# Fitting a nanobody to a greasy, charged face of Ping_0381

How does a binder cover hydrophobic side chains without stranding the charges beside them? This site on the UPF0145 protein Ping_0381, from Psychromonas ingrahamii, poses that problem: its helices mix isoleucine, leucine and glycine with glutamate and arginine.

The target: MIYSTTETIPGKEITEIVGVVTGNVVQAKHIGRDIMAGLKSIVGGEIRGYTEMLTEARDLAIQRLVASANEKGADAVVGIRFTTSAIMDGSSEIMAFGTAVKLKK

The starting nanobody: QVQLQESGGGLVQPGGSLRLSCAASGSISGIFVMGWYRQAPGKQRELVAAIYKSGSTRYADSVKGRFTISRDNAKNTVYLQMNSLKPEDTAVYYCTANSLLDNKQYWGQGTQVTVSS

Predicted structure:
């Protein structure tokens, strides 16, 4: 499935808006805390373990967004954006959202 | 659910080498980091090494330059090459994996490494 942050797809014509689709990942504060804490102390100053985890979380959020669009019979998702929010007890959410569309055959 | 199976432990003389393996199976697509912990008798578990899905690696100060973590993505297997082993490296070594699919850390059963004359 084609997905992009742009509102259009080069060489394709959008024929129908299927709807808004989302995909999210909730990251529990305590997931892998021992690994993250141990890794921070090795280098000092930079929390690179969280950077790696957030990269995978964004990829998973996109996978879930695409799965939602597929379930709704879309051909593509356009206008993809990310947002984050804090949840109680220090957990966080990364959400991808966009517009699921059909393309002219 | 992720299953982790360690192998490669054993008895080795000081200065020797061992290679630990950890094969992951099950719902492995959400794993973003795998690593090794060790626990010596009467001590707390400590992180030894970690490898991220990106290939980035991290090591405890006590093993830097002696241990190398690597991954074979085709086999879903992580390796710990342990060189220049010391008696202080004697411990049960545990493979771990952290998954974003369910926000859980998974542990293997552990493999004993003994460094002694």
């Amino acid at each position: 499935m084609i997905y992009s942050t742009t509102e259009t797809i080069p060489g394709k014509e959008i024929t129908e808006i299927v709807g808004v689709v989302t995909g999210n990942v909730v990251q529990a504060k305590h997931i892998g805390r021992d690994i993250m804490a141990g890794l921070k102390s090795i280098v000092g100053g930079e929390i690179r373990g969280y950077t790696e985890m957030l990269t995978e979380a964004r990829d998973l959020a996109i996978q879930r967004l695409v799965a939602s669009a597929n379930e709704k019979g879309a051909d593509a998702v356009v206008g993809i954006r990310f947002t984050t929010s804090a949840i109680m007890d220090g957990s966080s959410e990364i959400m991808a959202f966009g517009t699921a569309v059909k393309l002219k055959k | 659910q992720v299953q982790l199976q360690e192998s490669g432990g054993g008895l080795v003389q000081p200065g020797g080498s061992l290679r630990l393996s950890c094969a992951a199976s099950g719902s492995i697509s959400g794993i973003f980091v795998m690593g090794w912990y060790r626990q010596a008798p009467g001590k707390q578990r400590e992180l030894v090494a970690a490898i991220y899905k990106s290939g980035s690696t991290r090591y405890a100060d006590s093993v830097k330059g002696r241990f190398t973590i690597s991954r074979d993505n085709a086999k879903n297997t992580v390796y710990l090459q342990m060189n220049s082993l010391k008696p202080e490296d004697t411990a049960v070594y545990y493979c771990t994996a952290n998954s974003l699919l369910d926000n859980k850390q998974y542990w293997g059963q552990g493999t004993q490494v003994t460094v002694s004359s």

All structures and binding effects here are computed, and none is measured. Numbering runs sequentially along each chain rather than by an antibody scheme. Every change is to the binder, and each candidate is built on and compared with the baseline, the best design so far.

## CDR1 and CDR3

Does F32R+L100K weaken binding?

Prediction: Yes, it does. In the baseline, F32 rests on the target's I31, M53 and E56, and L100 on its E56 and A57. The candidate has no reliable pose. Two positive charges might seem to suit a nearby glutamate, but they probably spoil hydrophobic packing; neither can be blamed alone.

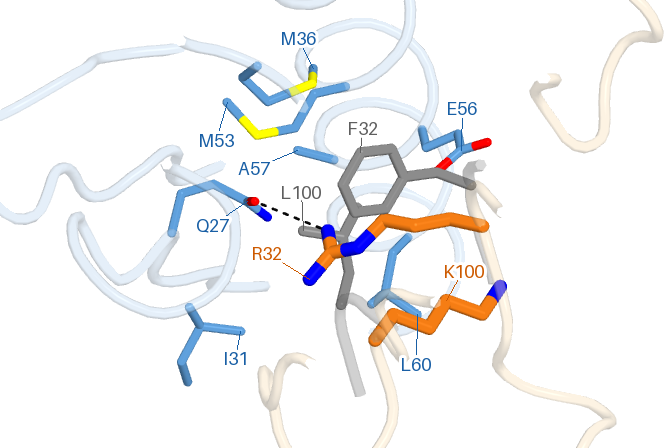
F32R+L100K near the target's I31, M53, E56 and A57, with old side chains gray, new ones orange and target residues blue. Each close-up shows one of several predicted models, with close polar atoms joined by dashes; a bond that most other predictions lack is treated as absent in the text.

Does binding rise after L100H alone?

Prediction: No, it falls. Again the pose is uncertain. Histidine, like lysine, is more polar than leucine, which suggests that the spot over the target's E56 and A57 prefers a nonpolar side chain.

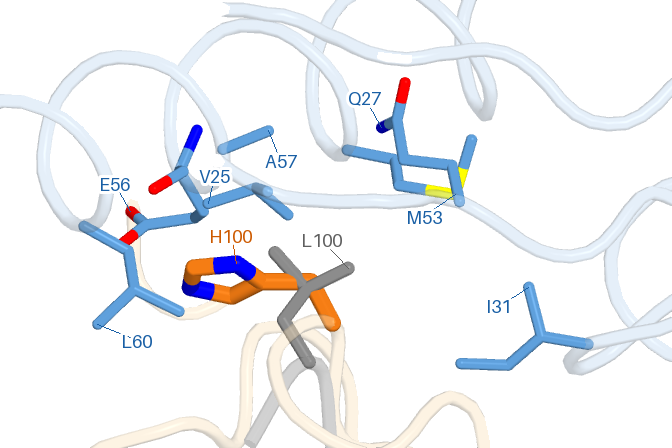
L100H laid onto the baseline's pose, near the target's M53, E56 and A57.

## CDR2 along the target's helices

How does binding shift, if at all, with S56R?

Prediction: It doesn't shift. Serine's hydrogen bond to the target's E52 gives way to arginine packing against E52 and R48. Repulsion from R48 may offset the added contact, and the binder's L47 and R58 both leave the target's L39.

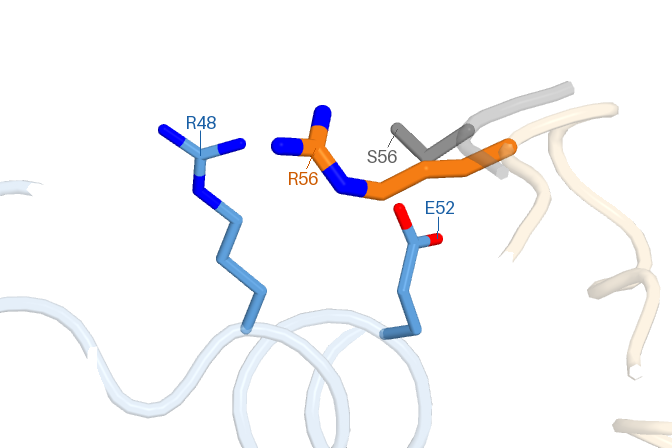
S56R beside the target's R48 and E52.

Can Y52F+S56W out-bind the baseline?

Prediction: Yes, by a wide margin. F52 keeps tyrosine's contacts with the target's G49 and E52 and adds I35. W56 gives up serine's hydrogen bond to spread across the target's L39, G45, R48, G49 and E52. The binder's R58 also moves from the like-charged R48 to the target's I42.

Glycines leave a helix surface open, so a broad, uncharged ring plausibly fits well here. The changes share the credit, and both enter the baseline.

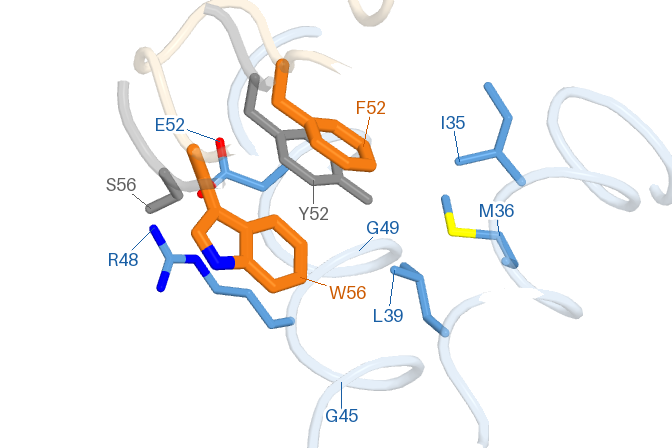
Y52F+S56W against the target's I35, L39, G45, R48, G49 and E52.

## Around the target's I31 to I42, and E52

Does Q105R weaken or strengthen the association?

Prediction: It does neither. Glutamine only grazes the target's D34, whereas arginine forms a salt bridge with it. The binder's N98 gains the target's I31, while L47 loses I35. An exposed salt bridge may barely repay the water it displaces.

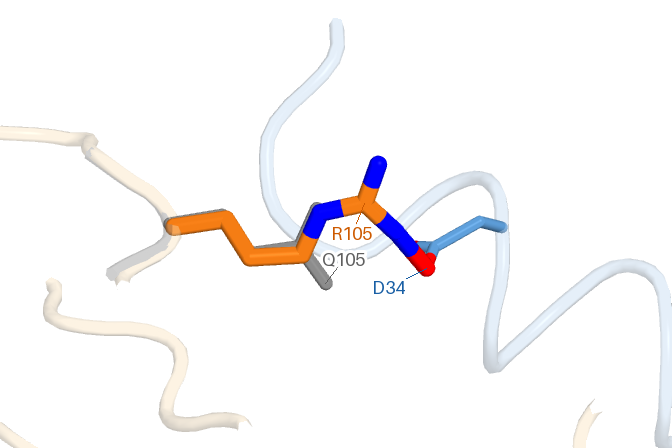
Q105R beside the target's D34.

Does R58K weaken binding?

Prediction: No, binding looks unaffected. Arginine lies against the target's L39 and I42; lysine lies against G38 and L39 and hydrogen-bonds to the G38 backbone. Trading one long cation for another seems an even exchange.

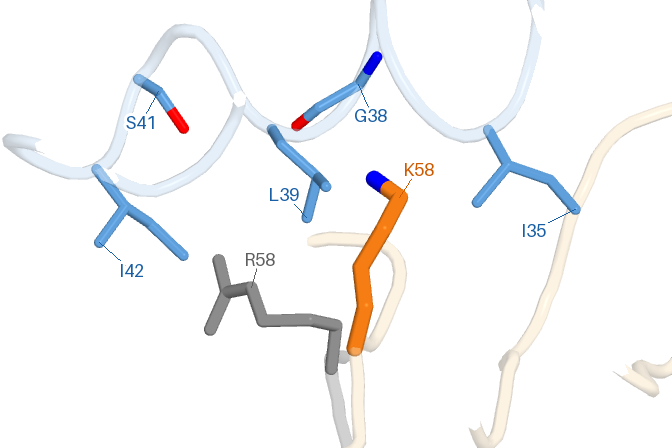
R58K near the target's G38, L39 and I42.

Does binding rise after I31L in the binder's CDR1?

Prediction: No, it stays flat. Both isomers merely brush the target's E56, so their shapes probably matter little. A new hydrogen bond from the binder's R58 to the target's G38 backbone brings no evident benefit.

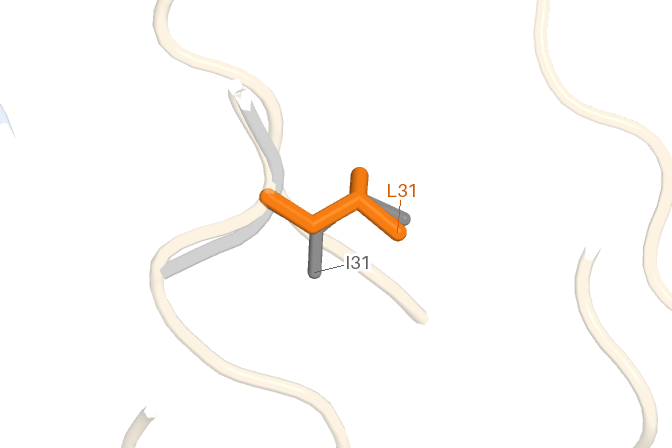
I31L, with no target residue close enough to draw.

Which way does binding move with N98L?

Prediction: It doesn't move. Leucine turns asparagine's glancing contacts with the target's I31, G32 and I35 into real packing, and the binder's Y37 gains a hydrogen bond to the target's D34 backbone. But the binder's F32, L47 and W56 lose the target's I31, I35 and G49, respectively, so contact seems simply redistributed.

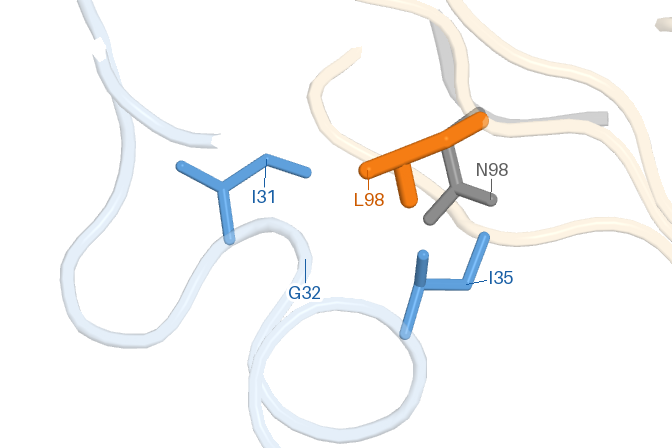
N98L beside the target's I31, G32 and I35.

Can S54R outdo the baseline?

Prediction: No, it ties. Serine's hydrogen bond to the target's E52 becomes a salt bridge, with added packing on T55. The small hydroxyl apparently serves this glutamate as well as a flexible cation does.

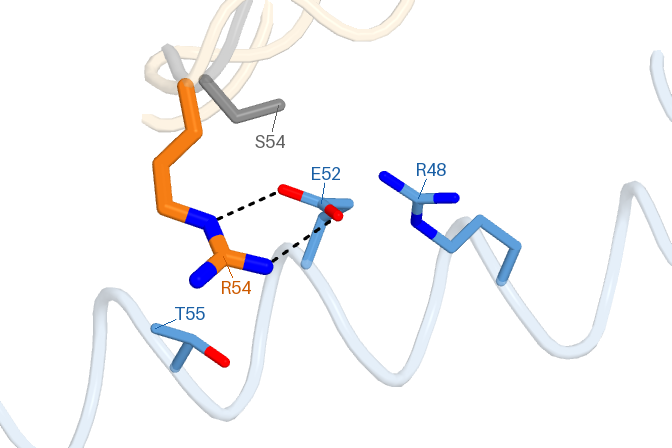
S54R near the target's E52 and T55.

Does V33A loosen or tighten the association?

Prediction: It does neither. Valine sits against the target's I35, which alanine scarcely reaches. The binder's L47 also loses I35, and L101 loses the target's L60. The contacts do not explain why these losses are tolerated.

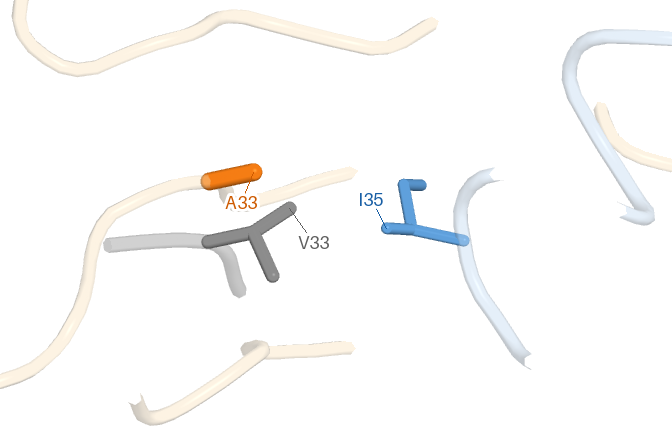
V33A beside the target's I35.

## CDR2 and its neighbours

Does S54P+S99M weaken binding?

Prediction: Yes, severely. In the baseline, S54 hydrogen-bonds to the target's E52, and S99 skims its I31. The candidate cannot be placed with confidence. Proline cannot donate that bond and may distort CDR2, while methionine may crowd CDR3; either could be responsible.

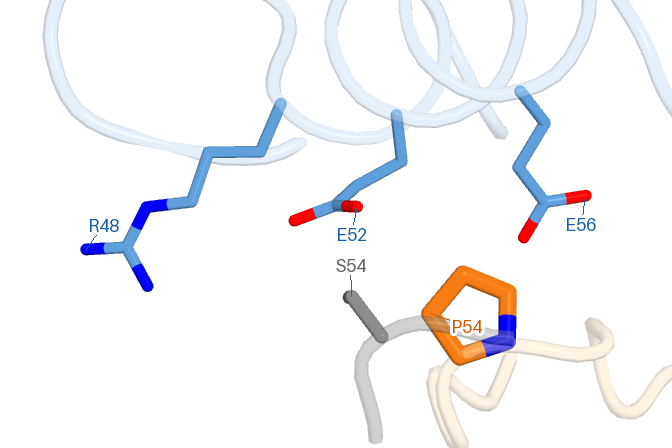
S54P near the target's R48, E52 and E56.

Does binding rise after F52P+S54K?

Prediction: No, it falls sharply. The ring that covers the target's I35, G49 and E52 is gone, as is the serine that bonds to E52, and no trustworthy pose emerges. Since position 54 tolerates arginine, proline at 52 is the likelier cause, though it is not tested alone.

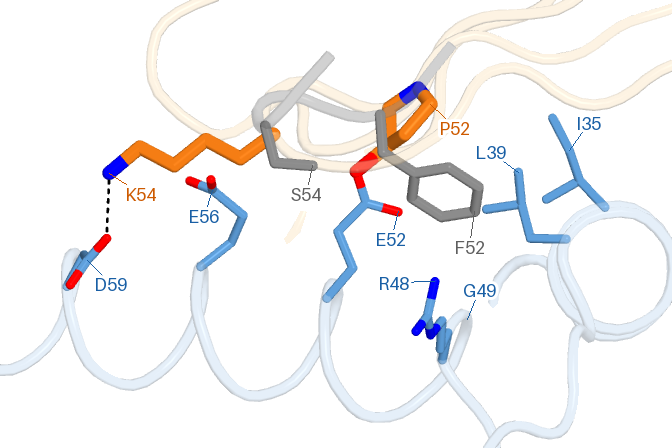
F52P+S54K near the target's I35, G49 and E52.

How does binding respond to A50E+W56N?

Prediction: It shifts downward. Alanine nestles against the target's I35, whereas glutamate only grazes G38. Asparagine replaces tryptophan's broad coverage with a hydrogen bond to the target's E52. The pose moves: the binder's F32 leaves the target's I31, and V33 and L47 leave I35. Both a charge beside the hydrophobic patch and the missing ring could contribute.

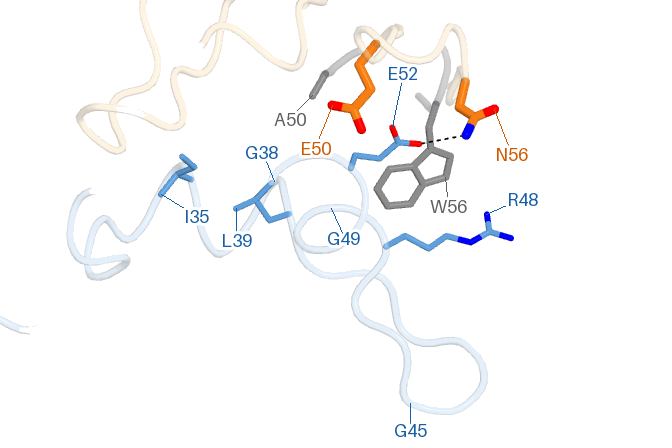
A50E+W56N near the target's I35, G38, L39 and E52.

## Across the CDR loops

Can G30D out-bind the baseline?

Prediction: No, it ties. Glycine hardly meets the target's E56, and aspartate hardly meets L60 and R64, forming no salt bridge. Elsewhere, gains and losses may cancel: for example, the binder's L100 takes over the target's L60 from L101, while N103 loses its hydrogen bond to the target's V26 backbone.

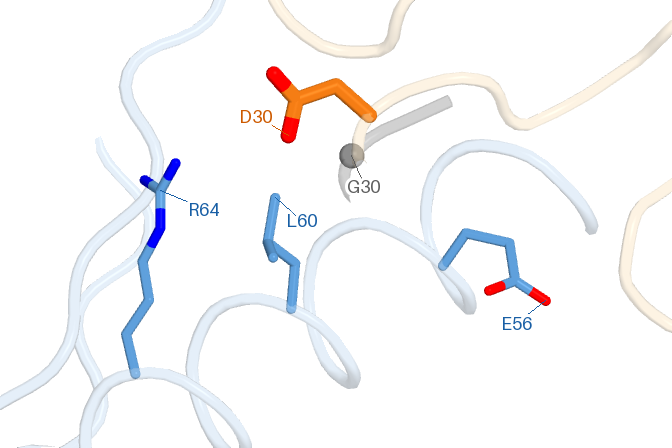
G30D near the target's E56, L60 and R64.

Does R58M weaken or strengthen the association?

Prediction: It strengthens it. Methionine keeps the target's L39 but not I42, and the binder's W56 loses G49, so added contact is not the explanation. Arginine and lysine perform alike here, suggesting that the gain comes from removing a charge beside a hydrophobic surface. M58 joins the baseline.

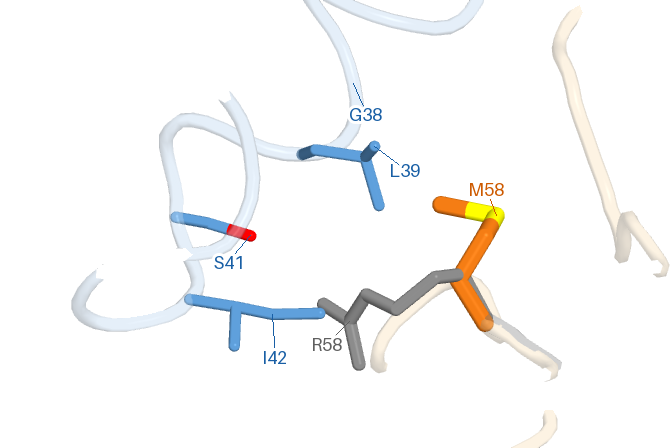
R58M near the target's G38, L39 and I42.

Does N98D weaken binding?

Prediction: No, it strengthens it. Asparagine sits loosely by the target's I31, G32 and I35; aspartate packs against I31 and hydrogen-bonds to the G32 backbone. A carboxylate is a good acceptor for a backbone NH, which may be why it helps where leucine's packing does not. D98 joins the baseline.

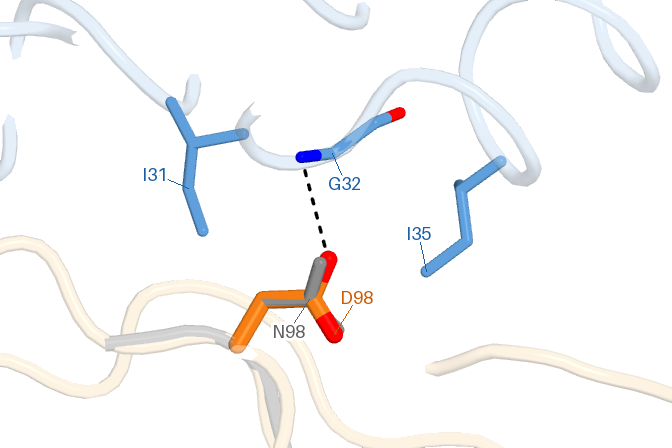
N98D beside the target's I31, G32 and I35.

Does binding rise after I28T?

Prediction: No, it stays flat. Neither side chain keeps a lasting contact with the target, so the added polarity probably goes unfelt at the interface.

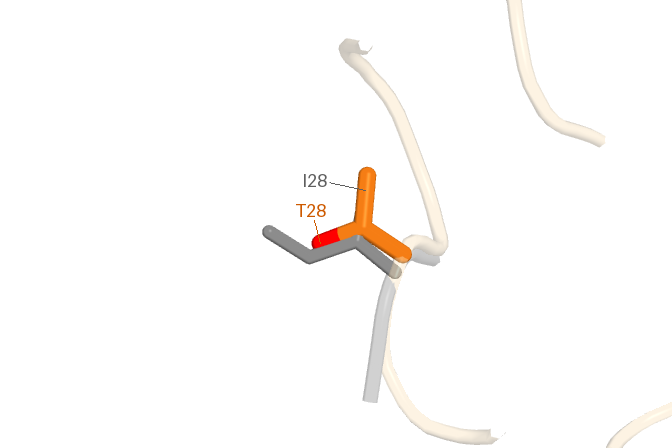
I28T, with no target residue close enough to draw.

## The whole interface

The best design carries Y52F+S56W+R58M+N98D. It is predicted to bind far better than the starting nanobody, with moderate confidence in the modelled interface.

Its sequence: QVQLQESGGGLVQPGGSLRLSCAASGSISGIFVMGWYRQAPGKQRELVAAIFKSGWTMYADSVKGRFTISRDNAKNTVYLQMNSLKPEDTAVYYCTADSLLDNKQYWGQGTQVTVSS

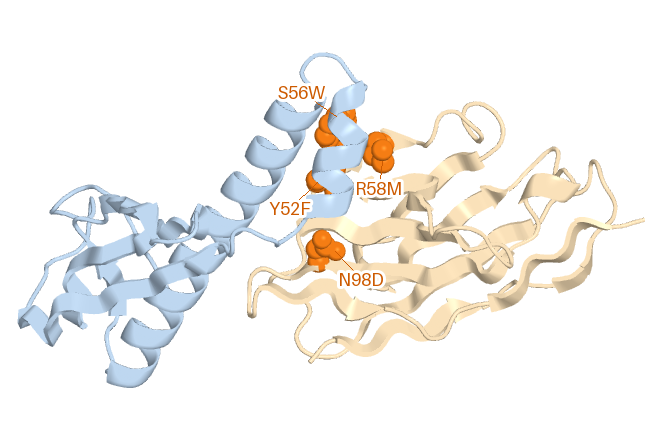
The whole final complex, with the target pale blue, the binder pale orange and side chains that differ from the start as orange spheres.

What does this target want from a binder? The predictions favor uncharged cover for its I35, L39 and neighbouring helical glycines: aromatic rings at binder positions 52 and 56, methionine at 58, and alanine kept at 50. The binder's F32 and L100 supply hydrophobic packing over the target's I31, M53 and E56, with L100 also reaching A57.

The favored polar groups have specific partners. The binder's D98 bonds to the target's G32 backbone, N103 to its V26 and A28 backbone, and S54 to E52, while K53 forms a salt bridge with E56.

Extra salt bridges from binder positions 54 and 105 bring no predicted gain. The predictions argue against histidine at 100 and, less cleanly because the changes come in pairs, against charges at 32, 50 and 100, a small polar replacement for W56, and proline at 52 or 54.